Researcher: Which surface does the binder cover on alpha-D-ribose 1-methylphosphonate 5-triphosphate synthase subunit PhnG, from Actinomycetota?

The target sequence is MTGTATEDTLSREERASLLARALPEELEPLAEETLARKGDPVVLSGPEVGMVMMQVREPVAAERFYLGEVLVTRTEVELGGHRGWCMRLGDDRQAALAAAILDAAAEAPDGADRASVEALCRRVAEREARAARAEWAEIAPTEVRFEELDS

The starting minibinder, 67 residues long, is SNLSFLEKILLKEFEENGPKTIAVKIVATVDEDGNVEIEDLQVKSDSPVDPEVIYKFVHILVKIVIN

In silico complex, binder last:
């Protein structure tokens, strides 16, 4: 993997992270197509919505606690003998189910489903990169207003 | 007009099992490079939970939240 991997090859961990950040409209059509070909999944757990309470610390000289509560949705499925799972921010059970289905489908040995899921993941990454570029452009044109400066 | 495959699965799960909930408490350390170490993980769920699966996804969630 490491020495021969290309930037188009995703680990399962990278894929899971991108699927967790994908939009419902990116996930659901592909999940529907996949189910049409592969048949019904077995839902092993969830979809369940809940709360995650987080504390995050800096490890060195300046300790810092951050206590936050975020909504998440979690599910695990089996499709075609392969397990898939998803945990993502928010309360969208359908999107979480779609992501878990695609995670399972990407494990199929023939590779066609993996290629489709990885293509979706690259589109998610590109969408995020595009949004970051747009955010910078928005800041640049509007920052020059003198009235916005500090006193 | 007709229910999608995803909608049918969700309706079946809700009708058979009802809504389910999960609560997770995480304490993590994050360094300046964004590396995450989970120091404490507590899970309360309406269904059985594999701690190793939750651990992997919590690692991902912490990175999402802090970025």
């Amino acid at each position: 993997m490491t020495g021969t991997a290309t930037e188009d090859t995703l680990s399962r961990e990278e894929r899971a992270s991108l699927l967790a950040r994908a939009l419902p409209e990116e996930l659901e059509p592909l999940a529907e197509e996949t189910l049409a070909r592969k048949g019904d999944p077995v839902v092993l757990s969830g979809p369940e919505v809940g709360m995650v309470m987080m504390q995050v610390r800096e490890p060195v000289a300046a300790e810092r606690f951050y206590l936050g509560e975020v909504l998440v949705t979690r599910t695990e499925v089996e499709l075609g003998g392969h397990r898939g799972w998803c945990m993502r921010l928010g309360d969208d059970r359908q999107a979480a189910l779609a992501a878990a289905i695609l995670d399972a489908a990407a494990e199929a040995p023939d590779g066609a489903d993996r290629a489709s899921v990885e293509a979706l993941c690259r589109r998610v990454a590109e969408r995020e990169a595009r949004a970051a570029r747009a955010e910078w452009a928005e800041i640049a044109p509007t920052e020059v207003r003198f009235e916005e400066l500090d006193s | 007009s007709n229910l999608s495959f995803l909608e049918k699965i969700l309706l079946k799960e809700f009708e058979e099992n009802g809504p389910k909930t999960i609560a997770v408490k995480i304490v993590a350390t994050v360094d300046e490079d964004g590396n995450v170490e989970i120091e404490d993980l507590q899970v309360k769920s309406d269904s059985p939970v594999d701690p190793e699966v939750i651990y992997k996804f919590v690692h991902i969630l912490v990175k999402i939240v802090i970025n």

Modeller: It covers an exposed strand edge, the adjoining sheet and nearby helices. The binder's first strand pairs with that edge, its first helix rests against target helices, and its second lies across the sheet. Every structure and outcome here is a computed prediction, not a laboratory measurement. Each variant changes the current lead, initially the starting binder, and is compared with it.

Researcher: Glu39, in the binder's second strand, forms a salt bridge with target Arg57. Is p.Glu39Leu a poorer binder?

Modeller: No, it is predicted to be equivalent. Leucine finds no stable partner, which suggests the salt bridge is dispensable.

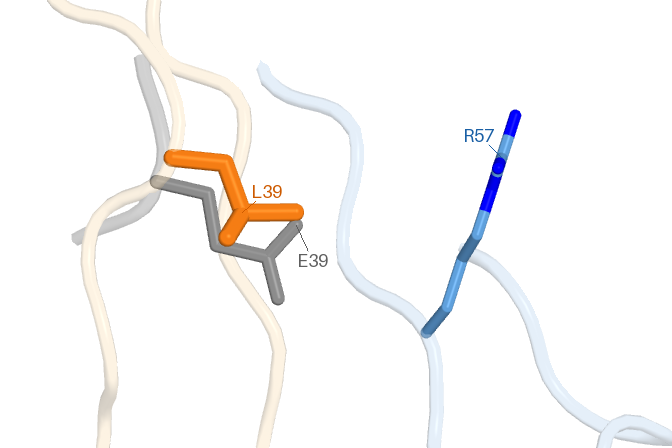
Binder change p.Glu39Leu beside target Arg57, with the old side chain gray, the new one orange and target residues blue. The close-ups each come from a single predicted structure, whose polar contacts are dashed; some don't hold up in repeat predictions, and the text doesn't count them.

Researcher: Phe5, in the binder's first helix, touches target Glu32, Leu35 and Ala36. Is p.Phe5Pro worth synthesizing for tighter binding?

Modeller: Probably not; predicted binding looks unchanged. Proline touches only target Glu32 and, lacking an amide hydrogen, loses a backbone hydrogen bond to it. The aromatic ring seems to contribute little.

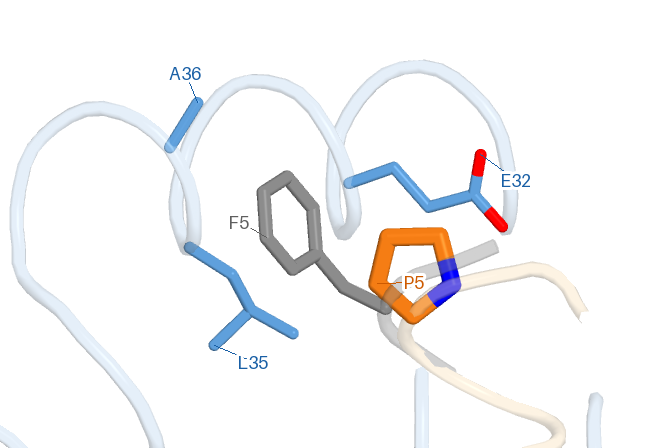
Change p.Phe5Pro with target Glu32, Leu35 and Ala36.

Researcher: The binder's first-strand Ile26 rests on target Val52 and Met54, and its second-helix Ile54 on target Arg74. Is p.Ile26Val + p.Ile54Leu likely to be harmful?

Modeller: No, the predicted benefit is large, and this becomes the current lead. Binder Val26 keeps its backbone pairing and contact with target Met54, while binder Leu54 grazes target Met87. The contacts don't explain so large a gain, and neither change can be credited alone.

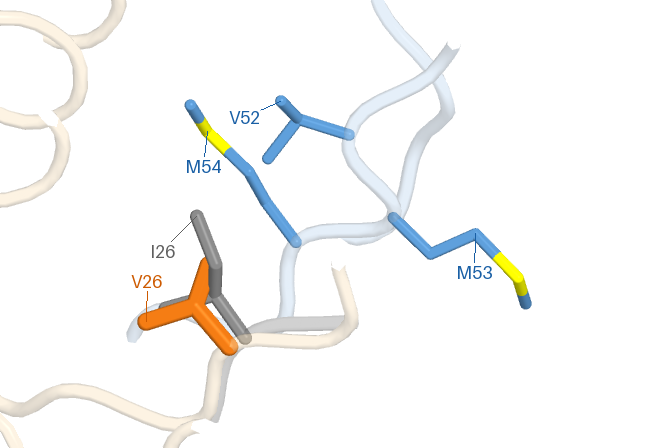
Change p.Ile26Val with target Val52, Met53 and Met54.

Researcher: Ile64, in the binder's second helix, lies against target Arg21. Should I expect p.Ile64Arg to leave binding intact, or alter it?

Modeller: Expect it to worsen. The new arginine still reaches target Arg21, but brings two positive charges together, which probably repel.

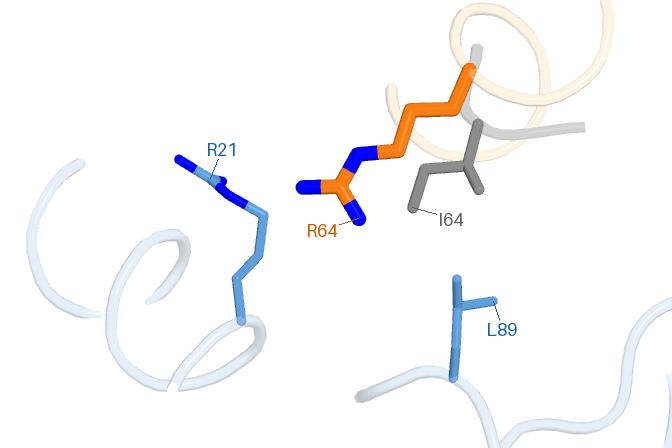
Change p.Ile64Arg with target Arg21 and Leu89, the old binder overlaid on the new pose.

Researcher: Leu6, in the binder's first helix, nestles among target Glu28, Ala31, Glu32, Leu35, Gln94, Leu97 and Ala98. What's the binding outcome of p.Leu6Ser?

Modeller: A large predicted reduction. Serine touches only target Gln94. Such a small, polar side chain probably leaves this pocket between helices unfilled.

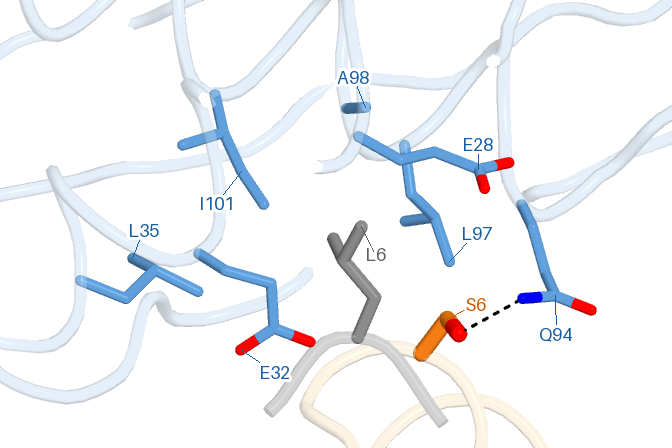
Change p.Leu6Ser with target residues including Leu35, Gln94, Leu97 and Ala98.

Researcher: Binder Leu6 fills that pocket, while the binder's first-strand Lys25 brushes target Met53. Is p.Leu6Asn + p.Lys25Tyr a poorer binder?

Modeller: Yes, it is predicted to be far poorer. No reliable pose emerges, so new contacts can't be described. Losing leucine is a plausible cause, given the serine variant, but the two changes aren't separated.

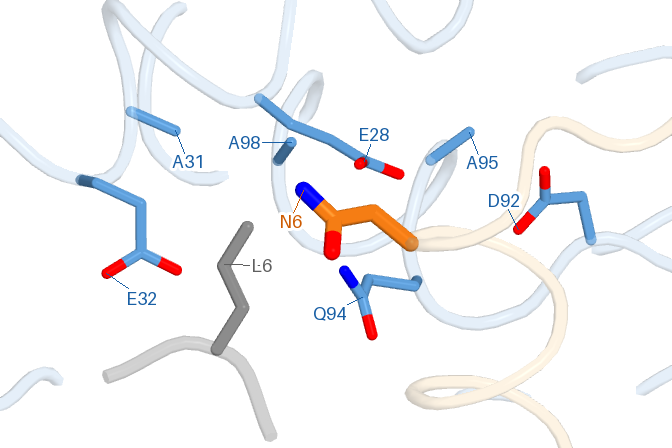
Change p.Leu6Asn overlaid on the earlier design's pose, with target residues including Ala31, Gln94 and Ala98.

Researcher: The binder's first-strand Val30 touches target Val56 and pairs with the backbone of target Arg57. Is p.Val30Trp worth making?

Modeller: No, it is expected to bind worse. Tryptophan reaches target Val56, Glu58 and Pro59, but that backbone pairing goes. Its bulk may disturb how the strand's end sits.

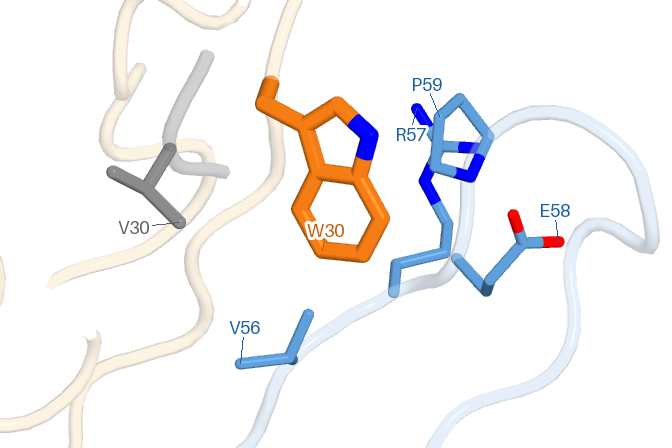
Change p.Val30Trp with target Val56 through Pro59, the old binder overlaid on the new pose.

Researcher: Ser47, in a binder loop, touches target Ser45 and hydrogen-bonds to target Glu48. Is p.Ser47Tyr likely to hurt binding?

Modeller: No, it is modelled as neutral. Tyrosine lies along target Ser45, Gly46 and Glu48, perhaps making up for the lost hydrogen bond.

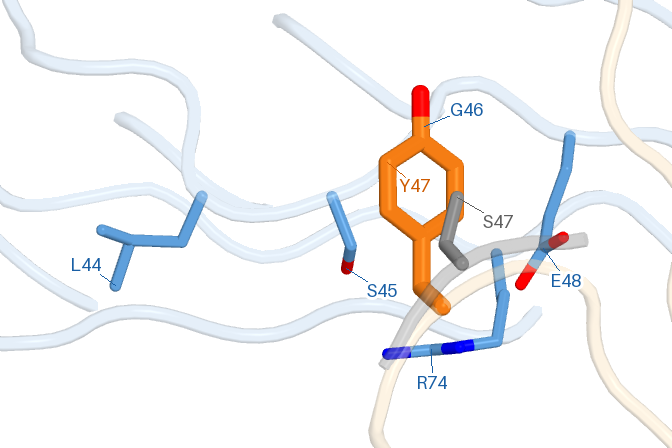
Change p.Ser47Tyr with target residues including Ser45, Gly46 and Glu48.

Researcher: Pro19, in another binder loop, only skims target Arg93. Should p.Pro19Tyr leave binding intact, or shift it?

Modeller: Leave it intact, by prediction. Tyrosine rests more fully against target Arg93, but contact with that flexible side chain apparently adds little.

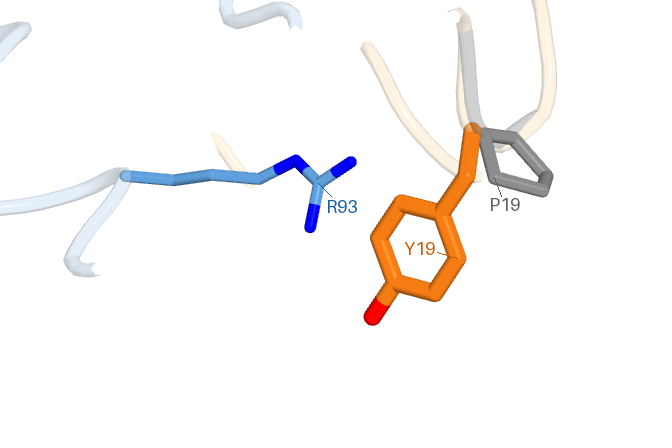
Change p.Pro19Tyr with target Arg93.

Researcher: The backbone of binder loop residue Pro48 hydrogen-bonds to target Arg74. What does p.Pro48Arg do to binding?

Modeller: No meaningful shift is predicted. Arginine only grazes target Ser45 and Arg74, so that hydrogen bond appears expendable.

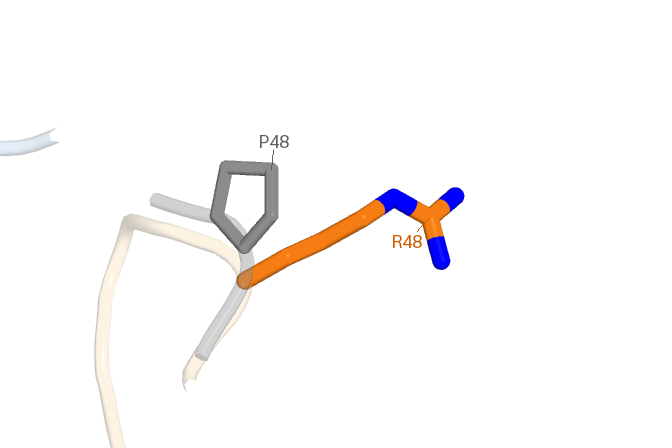
Change p.Pro48Arg, with no target residue near enough to draw.

Researcher: Back to binder Ile64, against target Arg21. Is p.Ile64Ser a poorer binder?

Modeller: Yes, it is computed to be poorer. Serine makes no lasting contact, and the same helix loses packing against target Ala16, Ser17 and Leu89. Together with the arginine variant, this suggests a hydrophobic residue here helps seat the helix.

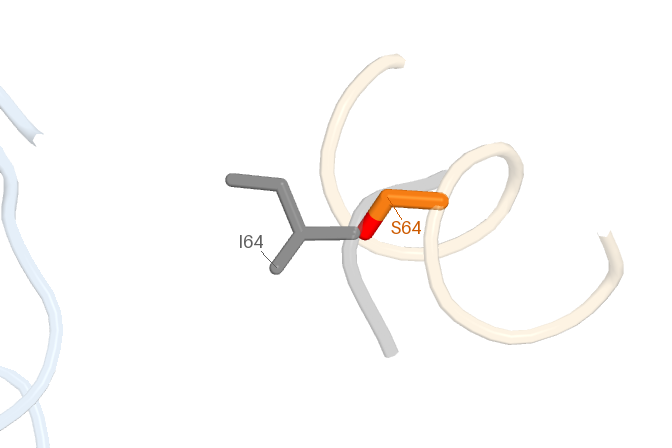
Change p.Ile64Ser, the old binder overlaid on the new pose, with no target residue drawn.

Researcher: Binder Leu6 occupies its pocket, and binder Pro48 bonds to target Arg74. Is p.Leu6Tyr + p.Pro48Asn worth synthesizing?

Modeller: No, predicted binding is worse. Tyrosine touches target Gln94, Leu97 and Ala98 but loses the pocket's other helix, while asparagine brushes target Ser45. The ring may fit poorly, though neither change is isolated.

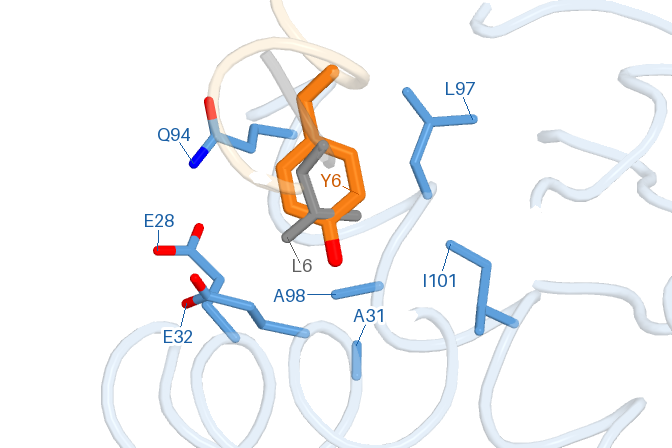
Change p.Leu6Tyr with target residues including Glu32, Gln94, Leu97 and Ala98.

Researcher: The binder's first-strand Ala28 pairs through its backbone with target Gln55 and Arg57. Is p.Ala28Phe likely to be harmful?

Modeller: No, it is predicted to help, and it joins the current lead. Phenylalanine keeps the pairing and settles against target Met54, Gln55, Val56 and Leu67. It probably covers a largely hydrophobic patch that alanine cannot reach, outweighing the contacts binder Val30 loses.

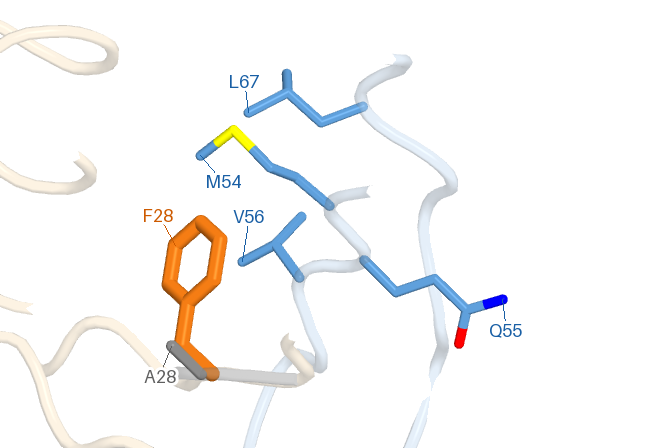
Change p.Ala28Phe with target Met54, Gln55, Val56 and Leu67.

Researcher: Binder Lys25 just reaches target Met53. Should I expect p.Lys25Ile to preserve binding, or alter it?

Modeller: Expect it preserved. Isoleucine makes fuller contact with target Met53. Strand side chains alternate faces, and this face may matter less than the one bearing binder Phe28.

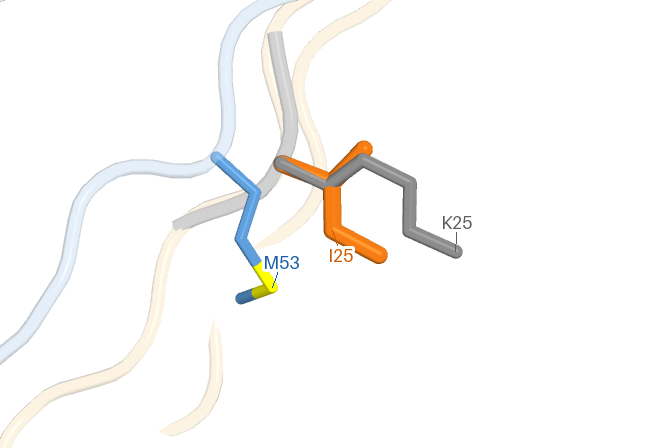
Change p.Lys25Ile with target Met53.

Researcher: The binder's first-strand Thr21 skims target Glu48 and Val49, and binder Glu39 has its salt bridge to target Arg57. What's the outcome of p.Thr21Lys + p.Glu39Val?

Modeller: No meaningful shift in computed binding. Lysine keeps the same faint contacts, and valine scarcely reaches target Arg57. Again the salt bridge looks optional.

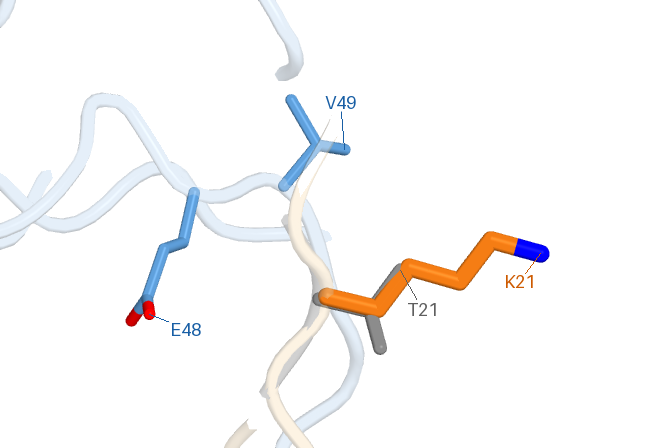
Change p.Thr21Lys with target Glu48 and Val49.

Researcher: Taking binder Thr21 alone, with those light contacts, is p.Thr21Ser a poorer binder?

Modeller: No, it is modelled as equivalent. Serine also brushes target Glu48 and Val49, so threonine's methyl group probably does little.

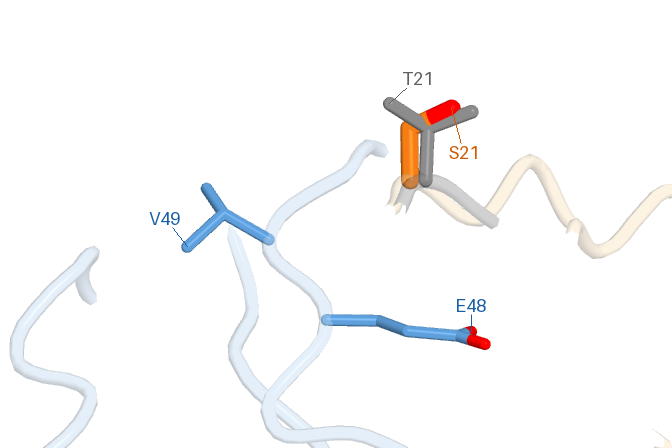
Change p.Thr21Ser with target Glu48 and Val49.

Researcher: Besides filling its pocket, binder Leu6 makes a backbone hydrogen bond to target Glu32. Is p.Leu6Pro worth making?

Modeller: No, weaker binding is predicted. Proline cannot donate that bond and hardly reaches target Gln94 and Leu97. Lost packing is the likelier cause, since p.Phe5Pro removes the same bond at no predicted cost.

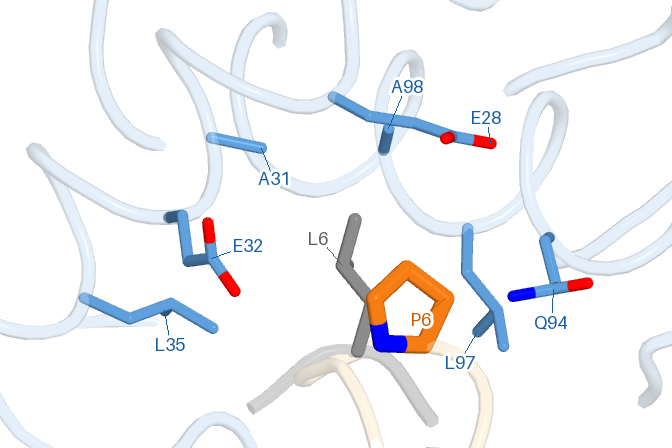
Change p.Leu6Pro with target residues including Glu32, Gln94 and Leu97.

Researcher: Phe57, in the binder's second helix, rests on target Ala16, Trp85, Cys86 and Met87. Is p.Phe57Gln likely to harm binding?

Modeller: No, a benefit is predicted, and the current lead takes it on. Glutamine still touches target Trp85 and Met87, and hydrogen-bonds to target Arg74 and the backbones of target Thr75 and Cys86. Its amide probably satisfies polar groups that a phenyl ring cannot.

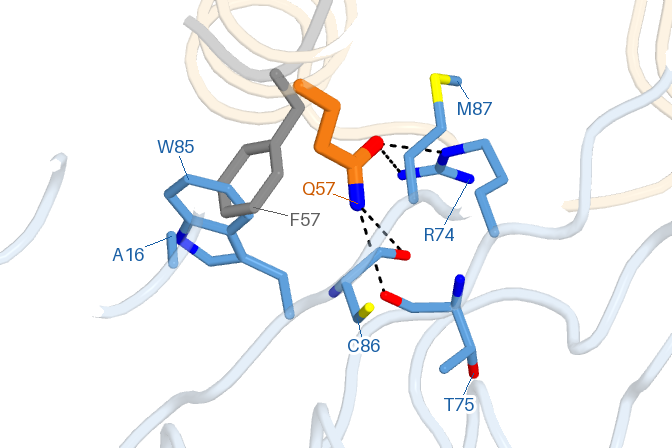
Change p.Phe57Gln with target Ala16, Arg74, Thr75, Trp85, Cys86 and Met87.

Researcher: Binder Phe5 still touches target Glu32, Leu35 and Ala36. Should p.Phe5Asn leave binding intact, or shift it?

Modeller: It is predicted to stay intact. Asparagine touches target Leu35, keeps the backbone hydrogen bond to target Glu32 and adds one through its side chain. As with proline, the aromatic ring appears unnecessary.

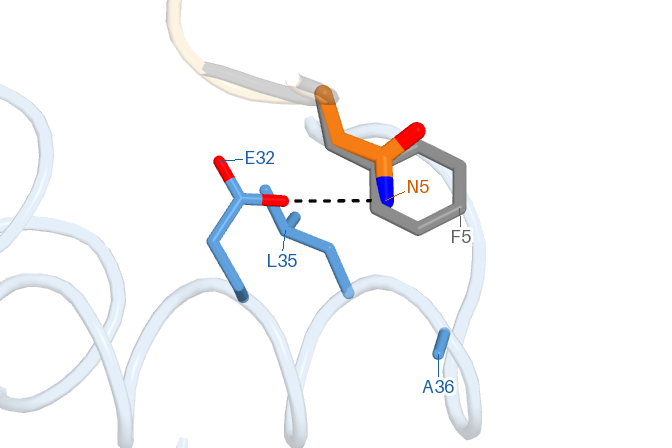
Change p.Phe5Asn with target Glu32, Leu35 and Ala36.

Researcher: Which variant ranks highest overall?

Modeller: The one carrying p.Ile26Val + p.Ala28Phe + p.Ile54Leu + p.Phe57Gln. It is predicted to bind far better than the start, with a confidently modelled interface.

Its sequence is SNLSFLEKILLKEFEENGPKTIAVKVVFTVDEDGNVEIEDLQVKSDSPVDPEVLYKQVHILVKIVIN

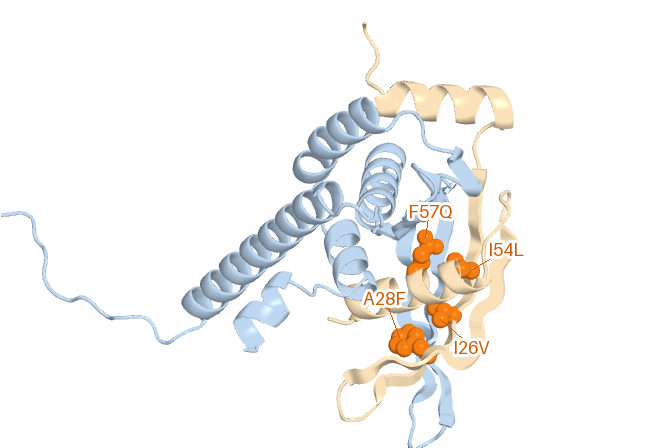
The whole final complex, target pale blue and binder pale orange, with side chains that differ from the start as orange spheres.

Researcher: So what does this target want from a binder?

Modeller: The predictions favor a strand paired along target Val49 to Arg57, supported by two helices. On that strand, they favor aromatic Phe28 over the target's Met54, Val56 and Leu67. In the binder's helices, they favor Leu6 in the pocket by target Leu35 and Leu97, hydrophobic Ile64 against target Arg21, and polar Gln57 bonding to target Arg74 and nearby backbone. Binder Val26 and Leu54 are supported only as a pair.

Binder positions 5, 19, 21, 39, 47 and 48 each tolerate substitution, and 25 accepts isoleucine, so extra contact alone need not improve predicted binding. On the binder, the predictions argue against small, polar or poorly fitting residues at 6, tryptophan's bulk at 30, and a positive charge or small polar side chain at 64.